# Minibinder mutations against Spiroplasma RecU

The binder covered a largely hydrophobic surface of RecU, a Holliday junction resolvase from Spiroplasma, where a helix face lies beside strand and loop residues. The 87-residue minibinder met it with helices 1 and 4.

Target: MHLPNNRGMFLETLLNYTIQKYFDHNIGLFFKRVVNIIPLEKNQHIITKSYFKEKTGCDYYGLYQGHYIEFEAKETNQQKFNLNNIKAHQLKQLALVKKHHGISFIIIYFHYYDRYFILSYQKLTEWIKLIPTKQIPVSFFEENGYELFLTLPNFLDFKPVLNQLINCI

Starting binder: MSEEEIEALAEIMRKLLRKRGLSEEEIDRLVALFLRAYREKDAEAARELQQELAELGGDEVMRPVMEMAGLPASLDATDEEFEEALR

Modelled complex:
């Protein structure tokens, strides 16, 4: 049986290879946001105590054809996406990116369906405003998002969706 | 490479190879070579993985999979290059 185990790193690992391919081939410049620490104690050149800086942006950001891009990557083992998995600061960041004429979205991997989708921030807010449940069915992503497919050589190639989103601004 | 990263790469490898039409038996063997290469620092397993990927899927499959795995994709790669990649 294929294990339906969400390790929490699958989509992130996949996207890291995609953005490396984009870098290597001069397609676009993307980064995974690093976790920042605040040093509290040092002994010579070694940090002996620290804490994590809070309130970071979304997981990924970049520049594609002159457009600022920022997005969050999420996975679920469930048949529906729980909106509570997107933290408030992440939603605020996506909103700010859109306000400043960038492109902001989420990428979601449904392990149960083995399917990947992009949903723009605008379409995500339509759900939030109009639908009282926090459980977003895959059909909403099918009807309002863009499906991605795992393939070689670019793995989870989201460039075609970026081109679509750019054309819609 | 952490154990979580190794497991994620193995799962990605399975999915990519399945889409290219490899059998589950072939995929299990290739993933076992990958896992042995990293868990045991086995450069020979890594070279065997490269060679079998090239045989079963050609350069179009072997090259991006080896690059994803952080292993040499050149068929001319030396044993030292494989050993260095596994450090």
């Amino acid at each position: 049986m294929h294990l339906p185990n969400n390790r929490g790193m699958f989509l992130e690992t996949l996207l890291n290879y995609t953005i490396q391919k984009y870098f290597d081939h001069n397609i676009g410049l993307f980064f995974k946001r690093v976790v920042n620490i605040i040093p509290l104690e040092k002994n010579q050149h070694i940090i002996t105590k620290s804490y994590f800086k809070e309130k970071t942006g979304c997981d990924y950001y970049g520049l594609y054809q002159g457009h600022y891009i920022e997005f969050e990557a999420k996975e679920t083992n469930q048949q529906k996406f729980n909106l509570n998995n997107i933290k408030a600061h992440q939603l605020k960041q996506l909103a700010l990116v859109k306000k400043h004429h960038g492109i902001s979205f989420i990428i979601i991997y449904f392990h149960y369906y083995d399917r990947y989708f992009i949903l723009s921030y605008q379409k995500l807010t339509e759900w939030i405003k109009l639908i009282p449940t926090k459980q977003i069915p895959v059909s909403f992503f099918e009807e309002n998002g863009y499906e991605l497919f795992l393939t070689l050589p670019n793995f989870l190639d989201f460039k075609p969706v970026l081109n679509q989103l750019i054309n819609c601004i | 490479m952490s154990e979580e990263e190794i497991e994620a790469l193995a799962e990605i490898m399975r999915k990519l190879l399945r889409k290219r039409g490899l059998s589950e038996e072939e995929i299990d063997r290739l993933v076992a070579l990958f896992l042995r290469a990293y868990r045991e620092k086995d450069a020979e397993a890594a070279r065997e993985l490269q060679q079998e990927l090239a045989e079963l899927g050609g350069d179009e499959v072997m090259r991006p999979v080896m690059e994803m795995a952080g292993l040499p994709a050149s068929l001319d790669a030396t044993d030292e290059e494989f050993e260095e990649a596994l450090r």

All structures and binding outcomes here were computed, not measured. A script chose each candidate's mutations and applied them to the incumbent, the best design up to that point.

## 1. Binder positions 4 and 9

Isoleucine went in place of Glu4, which lay against target Met9, and tyrosine in place of Leu9, which contacted target Thr13 and Tyr17. The pair was predicted to make the binder far looser than the starting design. No reliable pose emerged; the aromatic ring may have crowded the target helix.

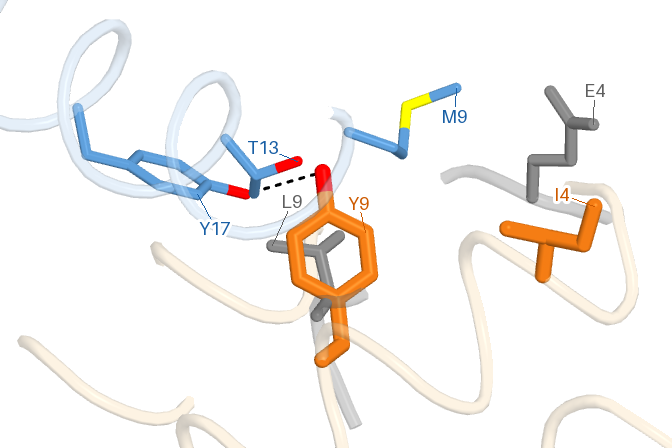
Isoleucine at 4 and tyrosine at 9 by target Met9, Thr13 and Tyr17, with old side chains gray, new ones orange and target residues blue. Only one of the repeated predictions is pictured each time, with dashes for its possible hydrogen bonds; the text counts only contacts that most of the models share.

## 2. Binder positions 16 and 20

This candidate had valine in place of Leu16, which rested on target Leu150, Thr151, Leu152 and Phe155, and glutamine in place of Arg20, which had no steady partner. It was predicted to bind more strongly and became the incumbent. Val16 gave up only Thr151, Gln20 reached target Leu152, and binder Leu9 left target Thr13. The smaller, uncharged pair perhaps fitted the hydrophobic loop better.

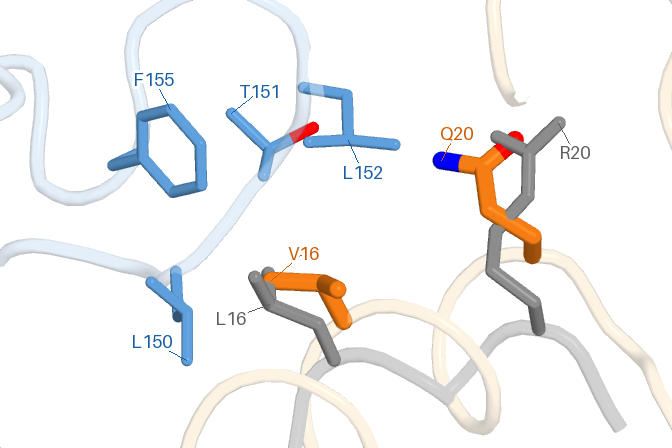
Valine at 16 and glutamine at 20 by target Leu150, Thr151, Leu152 and Phe155.

## 3. Binder positions 11 and 68

Methionine went in place of Glu11, which contacted target Phe10, and tyrosine in place of Met68, which lay on target Tyr17 and Phe155 and made a backbone hydrogen bond with Tyr17. Given these, the binder was predicted to bind worse. Both positions kept their packing partners, but the hydrogen bond disappeared, possibly because a rigid ring fitted less readily than flexible methionine.

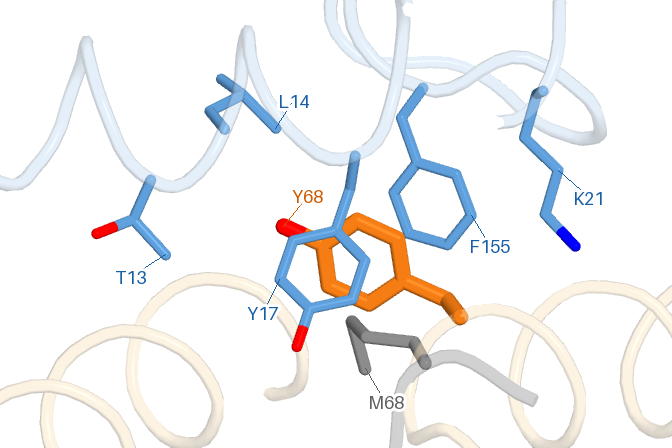
Tyrosine at 68 by target Tyr17, Lys21 and Phe155.

## 4. Binder positions 11 and 60

The mutations were histidine in place of Glu11, beside target Phe10, and leucine in place of Glu60, which grazed target Leu152. They loosened the modelled binding relative to the incumbent. The contacts were essentially unchanged and did not explain the result.

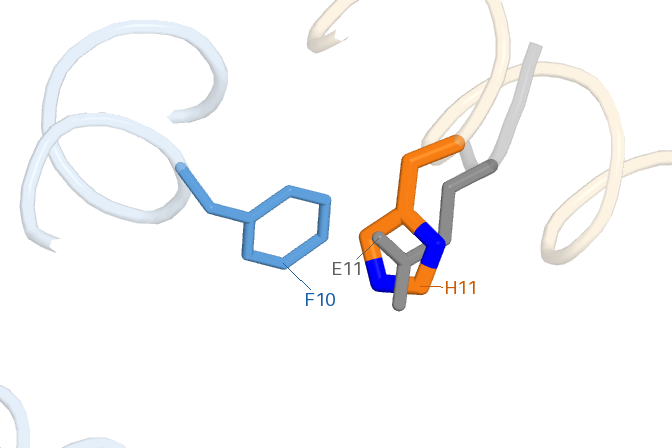
Histidine at 11 by target Phe10.

## 5. Binder positions 11 and 15

Aspartate went in place of Glu11, on target Phe10, and glutamate in place of Lys15. That lysine lay along target Phe10 and Leu150, hydrogen-bonded to Tyr109 and formed a salt bridge with Asp114. The variant was a weaker binder in the predictions. Asp11 scarcely reached Phe10, and Glu15 put a negative charge near Asp114, a probable repulsion, although binder Lys19 took over the salt bridge.

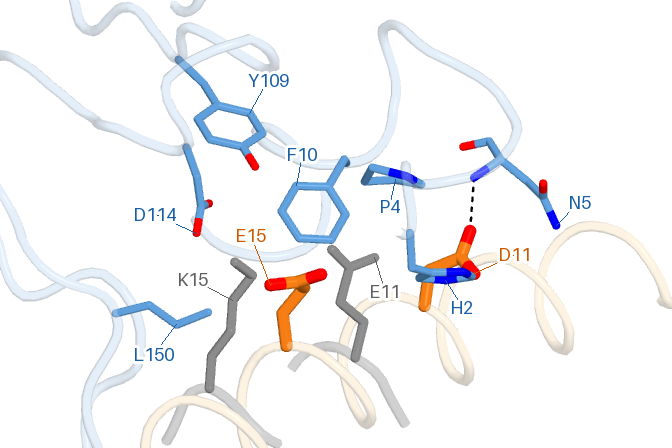
Aspartate at 11 and glutamate at 15 by target Phe10, Tyr109, Asp114 and Leu150.

## 6. Binder positions 9 and 15

Alanine went in place of Leu9, which contacted target Tyr17, and tyrosine in place of Lys15, the partner of target Tyr109 and Asp114. With these, the binder was expected to bind far worse. It adopted a different pose, with Ala9 on target Leu152 and Tyr15 on target Leu3, Pro4 and Phe10. Losing both hydrophobic bulk and the salt bridge may have unseated helix 1.

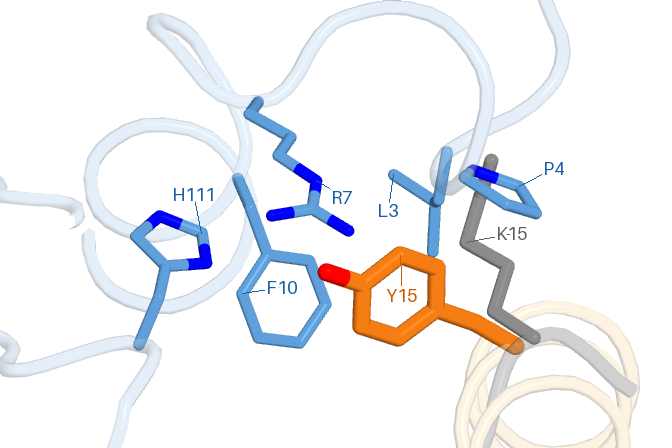
Tyrosine at 15 by target Leu3, Pro4 and Phe10, with the old binder laid onto the new pose.

## 7. Binder positions 4 and 64

This candidate carried arginine in place of Glu4, which now only brushed target Asn6 and Met9, and alanine in place of Pro64, which sat on target Leu152 and Pro153. The mutations were predicted to make it looser than the incumbent. Arg4 settled against Met9, but Ala64 lost Pro153, suggesting poorer coverage of the loop.

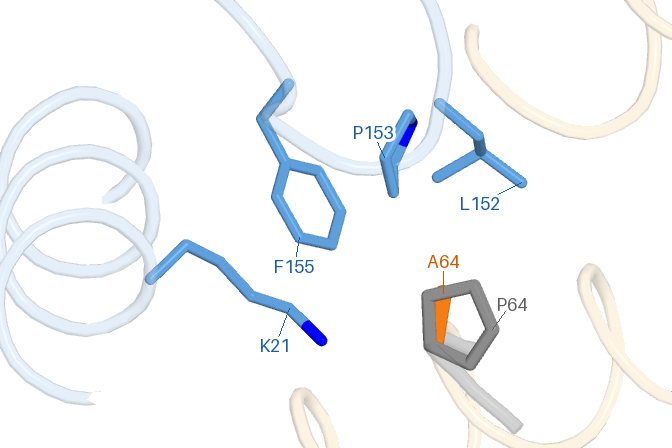
Alanine at 64 by target Leu152, Pro153 and Phe155.

## 8. Binder positions 15 and 19

Tyrosine went in place of Lys15, which bridged to target Asp114, and isoleucine in place of Lys19, which grazed target Leu150. The variant was predicted to be a far weaker binder and had no dependable pose. Removing both lysines plausibly left Asp114 without a positive partner.

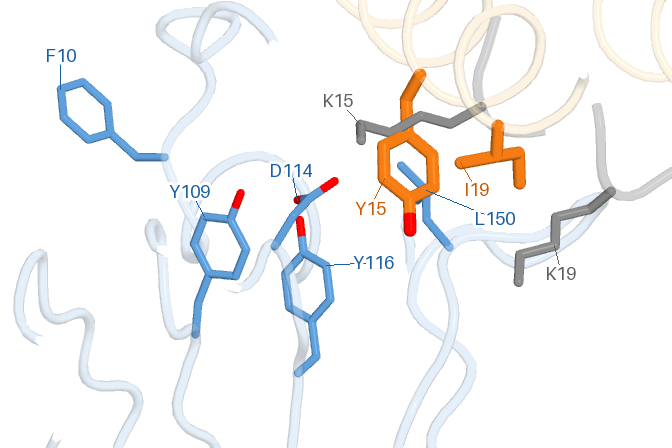
Tyrosine at 15 and isoleucine at 19 by target Phe10, Asp114 and Leu150.

## 9. Binder positions 15 and 64

The mutations were histidine in place of Lys15, which spanned target Phe10, Tyr109, Asp114 and Leu150, and serine in place of Pro64, on target Leu152 and Pro153. So changed, the binder was predicted to bind worse. His15 kept Phe10 and the Tyr109 hydrogen bond but lost Leu150, and the salt bridge passed to binder Lys19. Ser64 lost Pro153. Thinner packing at either site could have been responsible.

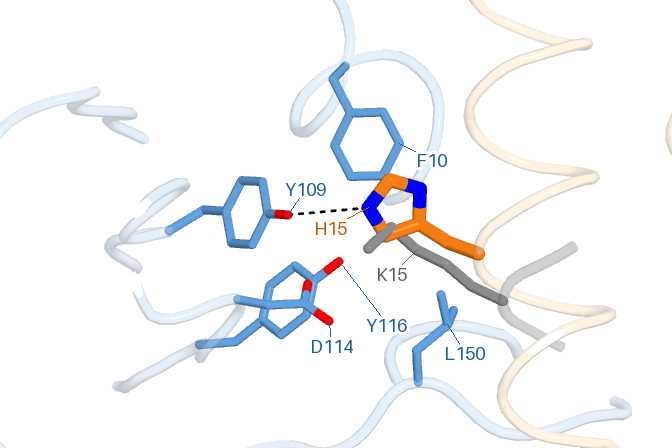
Histidine at 15 by target Phe10, Tyr109, Asp114 and Leu150.

## 10. Binder positions 11 and 68

Valine went in place of Glu11, on target Phe10, and tryptophan in place of Met68, on target Tyr17 and Phe155. The pair was computed to give a looser binder than the incumbent. Those contacts persisted, but the backbone hydrogen bond with Tyr17 was lost and binder Ile12 left target Thr13. As with tyrosine, the ring may have shifted the fit.

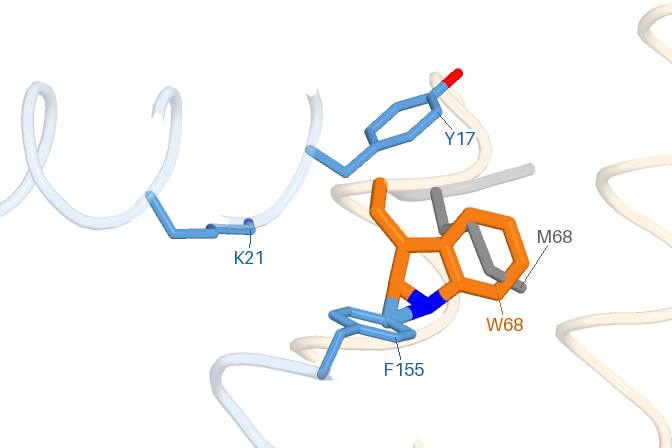
Tryptophan at 68 by target Tyr17, Lys21 and Phe155.

## 11. Binder positions 64 and 68

This candidate had arginine in place of Pro64, on target Leu152 and Pro153, and glutamate in place of Met68, on target Tyr17 and Phe155. Its predicted binding was far weaker, with no trustworthy pose. Charging both positions probably spoiled helix 4's hydrophobic face.

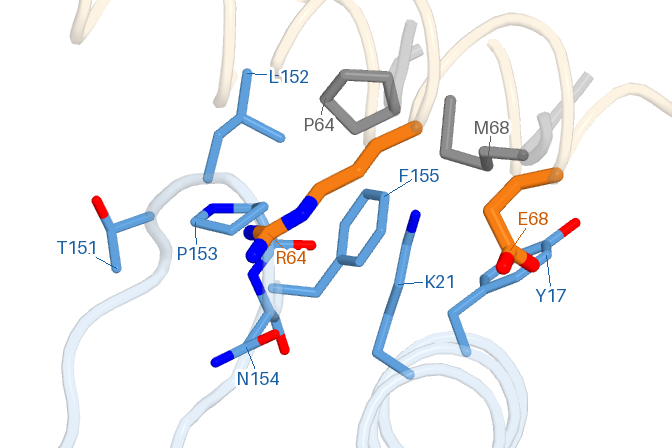
Arginine at 64 and glutamate at 68 by target Tyr17, Leu152, Pro153 and Phe155, with the variant laid onto the earlier design's pose.

## 12. Binder positions 16 and 64

Aspartate went in place of both Val16, which contacted target Leu150, Leu152 and Phe155, and Pro64, on target Leu152 and Pro153. With these, the binder was expected to bind about as well, and the incumbent stayed. Both aspartates retained only Leu152, but Asp16 hydrogen-bonded to its backbone, and binder Lys19 to that of target Leu150. These bonds may have offset the lost packing.

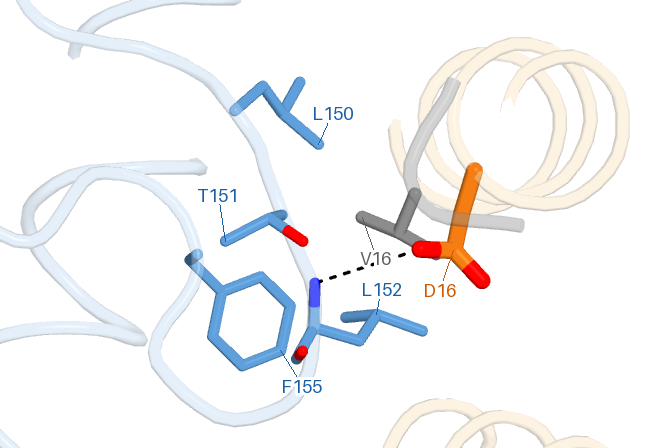
Aspartate at 16 by target Leu150, Thr151, Leu152 and Phe155.

## 13. Binder positions 9 and 12

The mutations were glycine in place of Leu9, on target Tyr17, and serine in place of Ile12, which nestled among target Phe10, Thr13, Leu14 and Phe155. They made the modelled binding far looser, and no pose was convincing. The pair presumably hollowed out the interface, and glycine may also have destabilized helix 1.

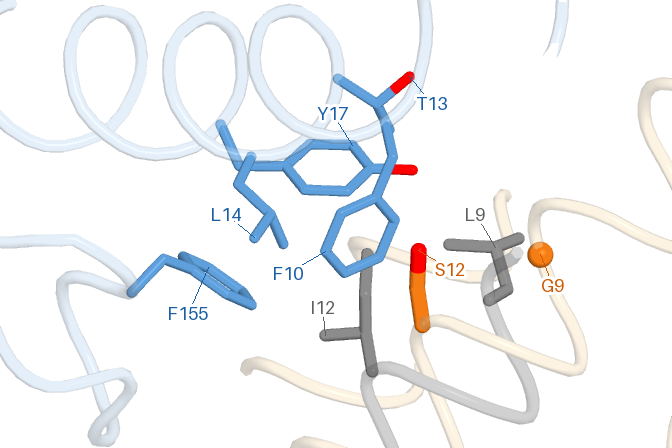
Glycine at 9 and serine at 12 by target Phe10, Thr13, Leu14, Tyr17 and Phe155.

## 14. Binder positions 4 and 8

Glycine went in place of Glu4, which skimmed target Asn6 and Met9, and valine in place of Ala8, which hardly reached target Phe10 and Thr13. This variant was predicted to be the stronger binder and became the incumbent. Gly4 had no steady contact, while Val8 pressed against Phe10 and Thr13. Its branched side chain plausibly filled a gap, though the mutations were not tested separately.

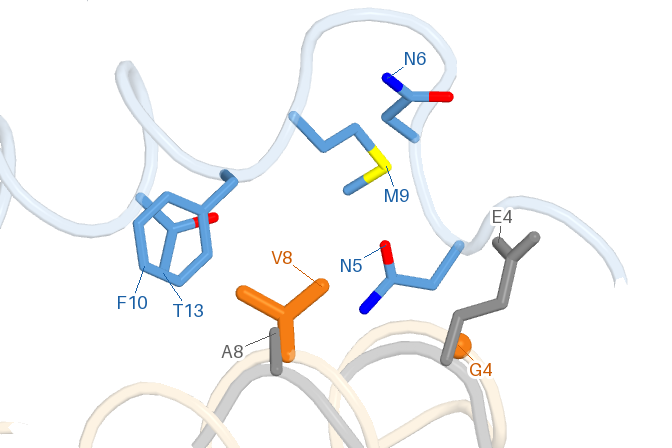
Glycine at 4 and valine at 8 by target Asn6, Met9, Phe10 and Thr13.

## 15. Binder positions 15 and 64

Tyrosine went in place of Lys15, which lay on target Phe10 and Leu150 and bridged to Asp114, and valine in place of Pro64, on target Leu152 and Pro153. Given these, the binder was expected to bind worse. Tyr15 hydrogen-bonded to target Asp114 and Tyr116, Val64 added target Phe155, and binder Lys19 supplied the salt bridge. However, binder Val8 and Glu11 left Phe10 and Val16 left Phe155, suggesting that helix 1 had been nudged aside.

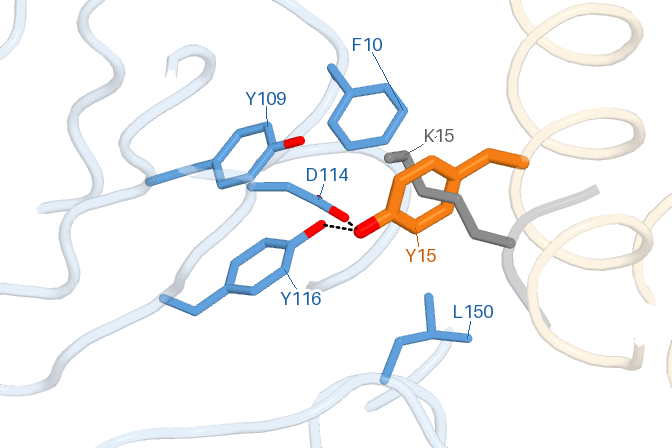
Tyrosine at 15 by target Phe10, Asp114, Tyr116 and Leu150.

## 16. Binder positions 5 and 9

This candidate carried arginine in place of Glu5, which grazed target Met9, and valine in place of Leu9, on target Tyr17. The pair was predicted to make the binder tighter, and it became the incumbent. Arg5 only brushed target Met9, Thr13 and Tyr17, and Val9 barely met Tyr17, so the contacts offered no clear explanation.

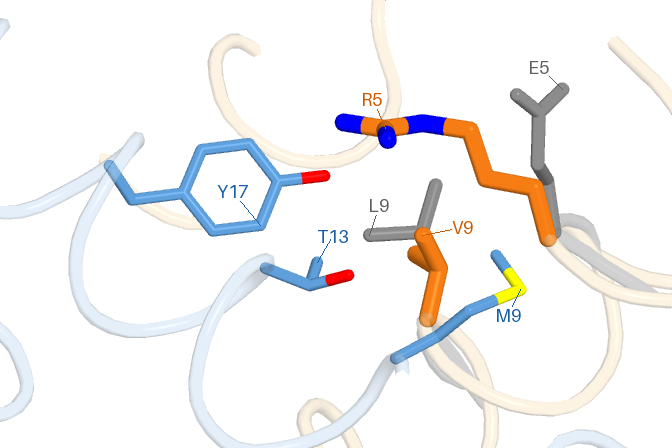
Arginine at 5 and valine at 9 by target Met9, Thr13 and Tyr17.

## The final design

Candidate 16 was the overall best, carrying Gly4, Arg5, Val8, Val9, Val16 and Gln20. Its interface was confidently modelled, and its predicted binding was far better than the starting design's.

Final binder: MSEGRIEVVAEIMRKVLRKQGLSEEEIDRLVALFLRAYREKDAEAARELQQELAELGGDEVMRPVMEMAGLPASLDATDEEFEEALR

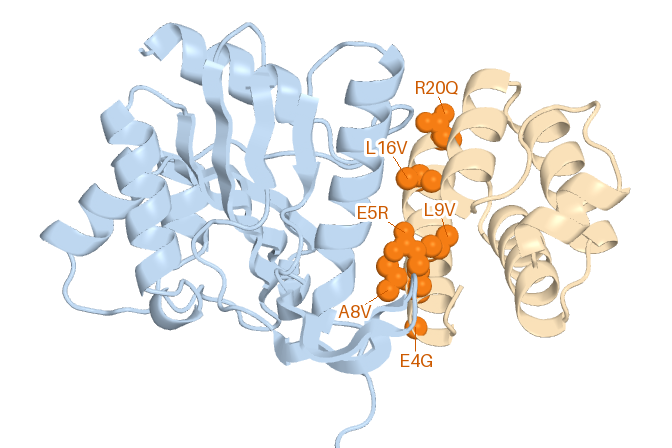
The final complex, with the target pale blue, the binder pale orange and side chains differing from the start as orange spheres.

## What the target wants

Mutations always came in pairs, so preferences at single positions are inferences. On helix 1, the predictions favored compact, branched hydrophobic residues: Val8 and Ile12 against target Phe10 and Thr13, and Val16 against target Leu150, Leu152 and Phe155, with Gln20 alongside. Aspartate at 16 was tolerated in a candidate where it bonded to the loop backbone.

They also favored binder Lys15, whose long chain covered target Phe10 and Leu150 while its charge met Asp114. Every candidate replacing it or the neighboring Glu11 fared worse in the predictions.

On helix 4, the favored residues were Pro64 against the target loop and flexible Met68 against target Tyr17 and Phe155. Binder Val65 added contact with target Leu152, and binder Glu67 paired with target Lys21.

The predictions argued against rings at binder positions 15 and 68, negative charge at 15, removing both Lys15 and Lys19, and charging 64 and 68 together. At position 9, leucine or valine served, whereas tyrosine, alanine and glycine each appeared in a candidate predicted to bind far worse.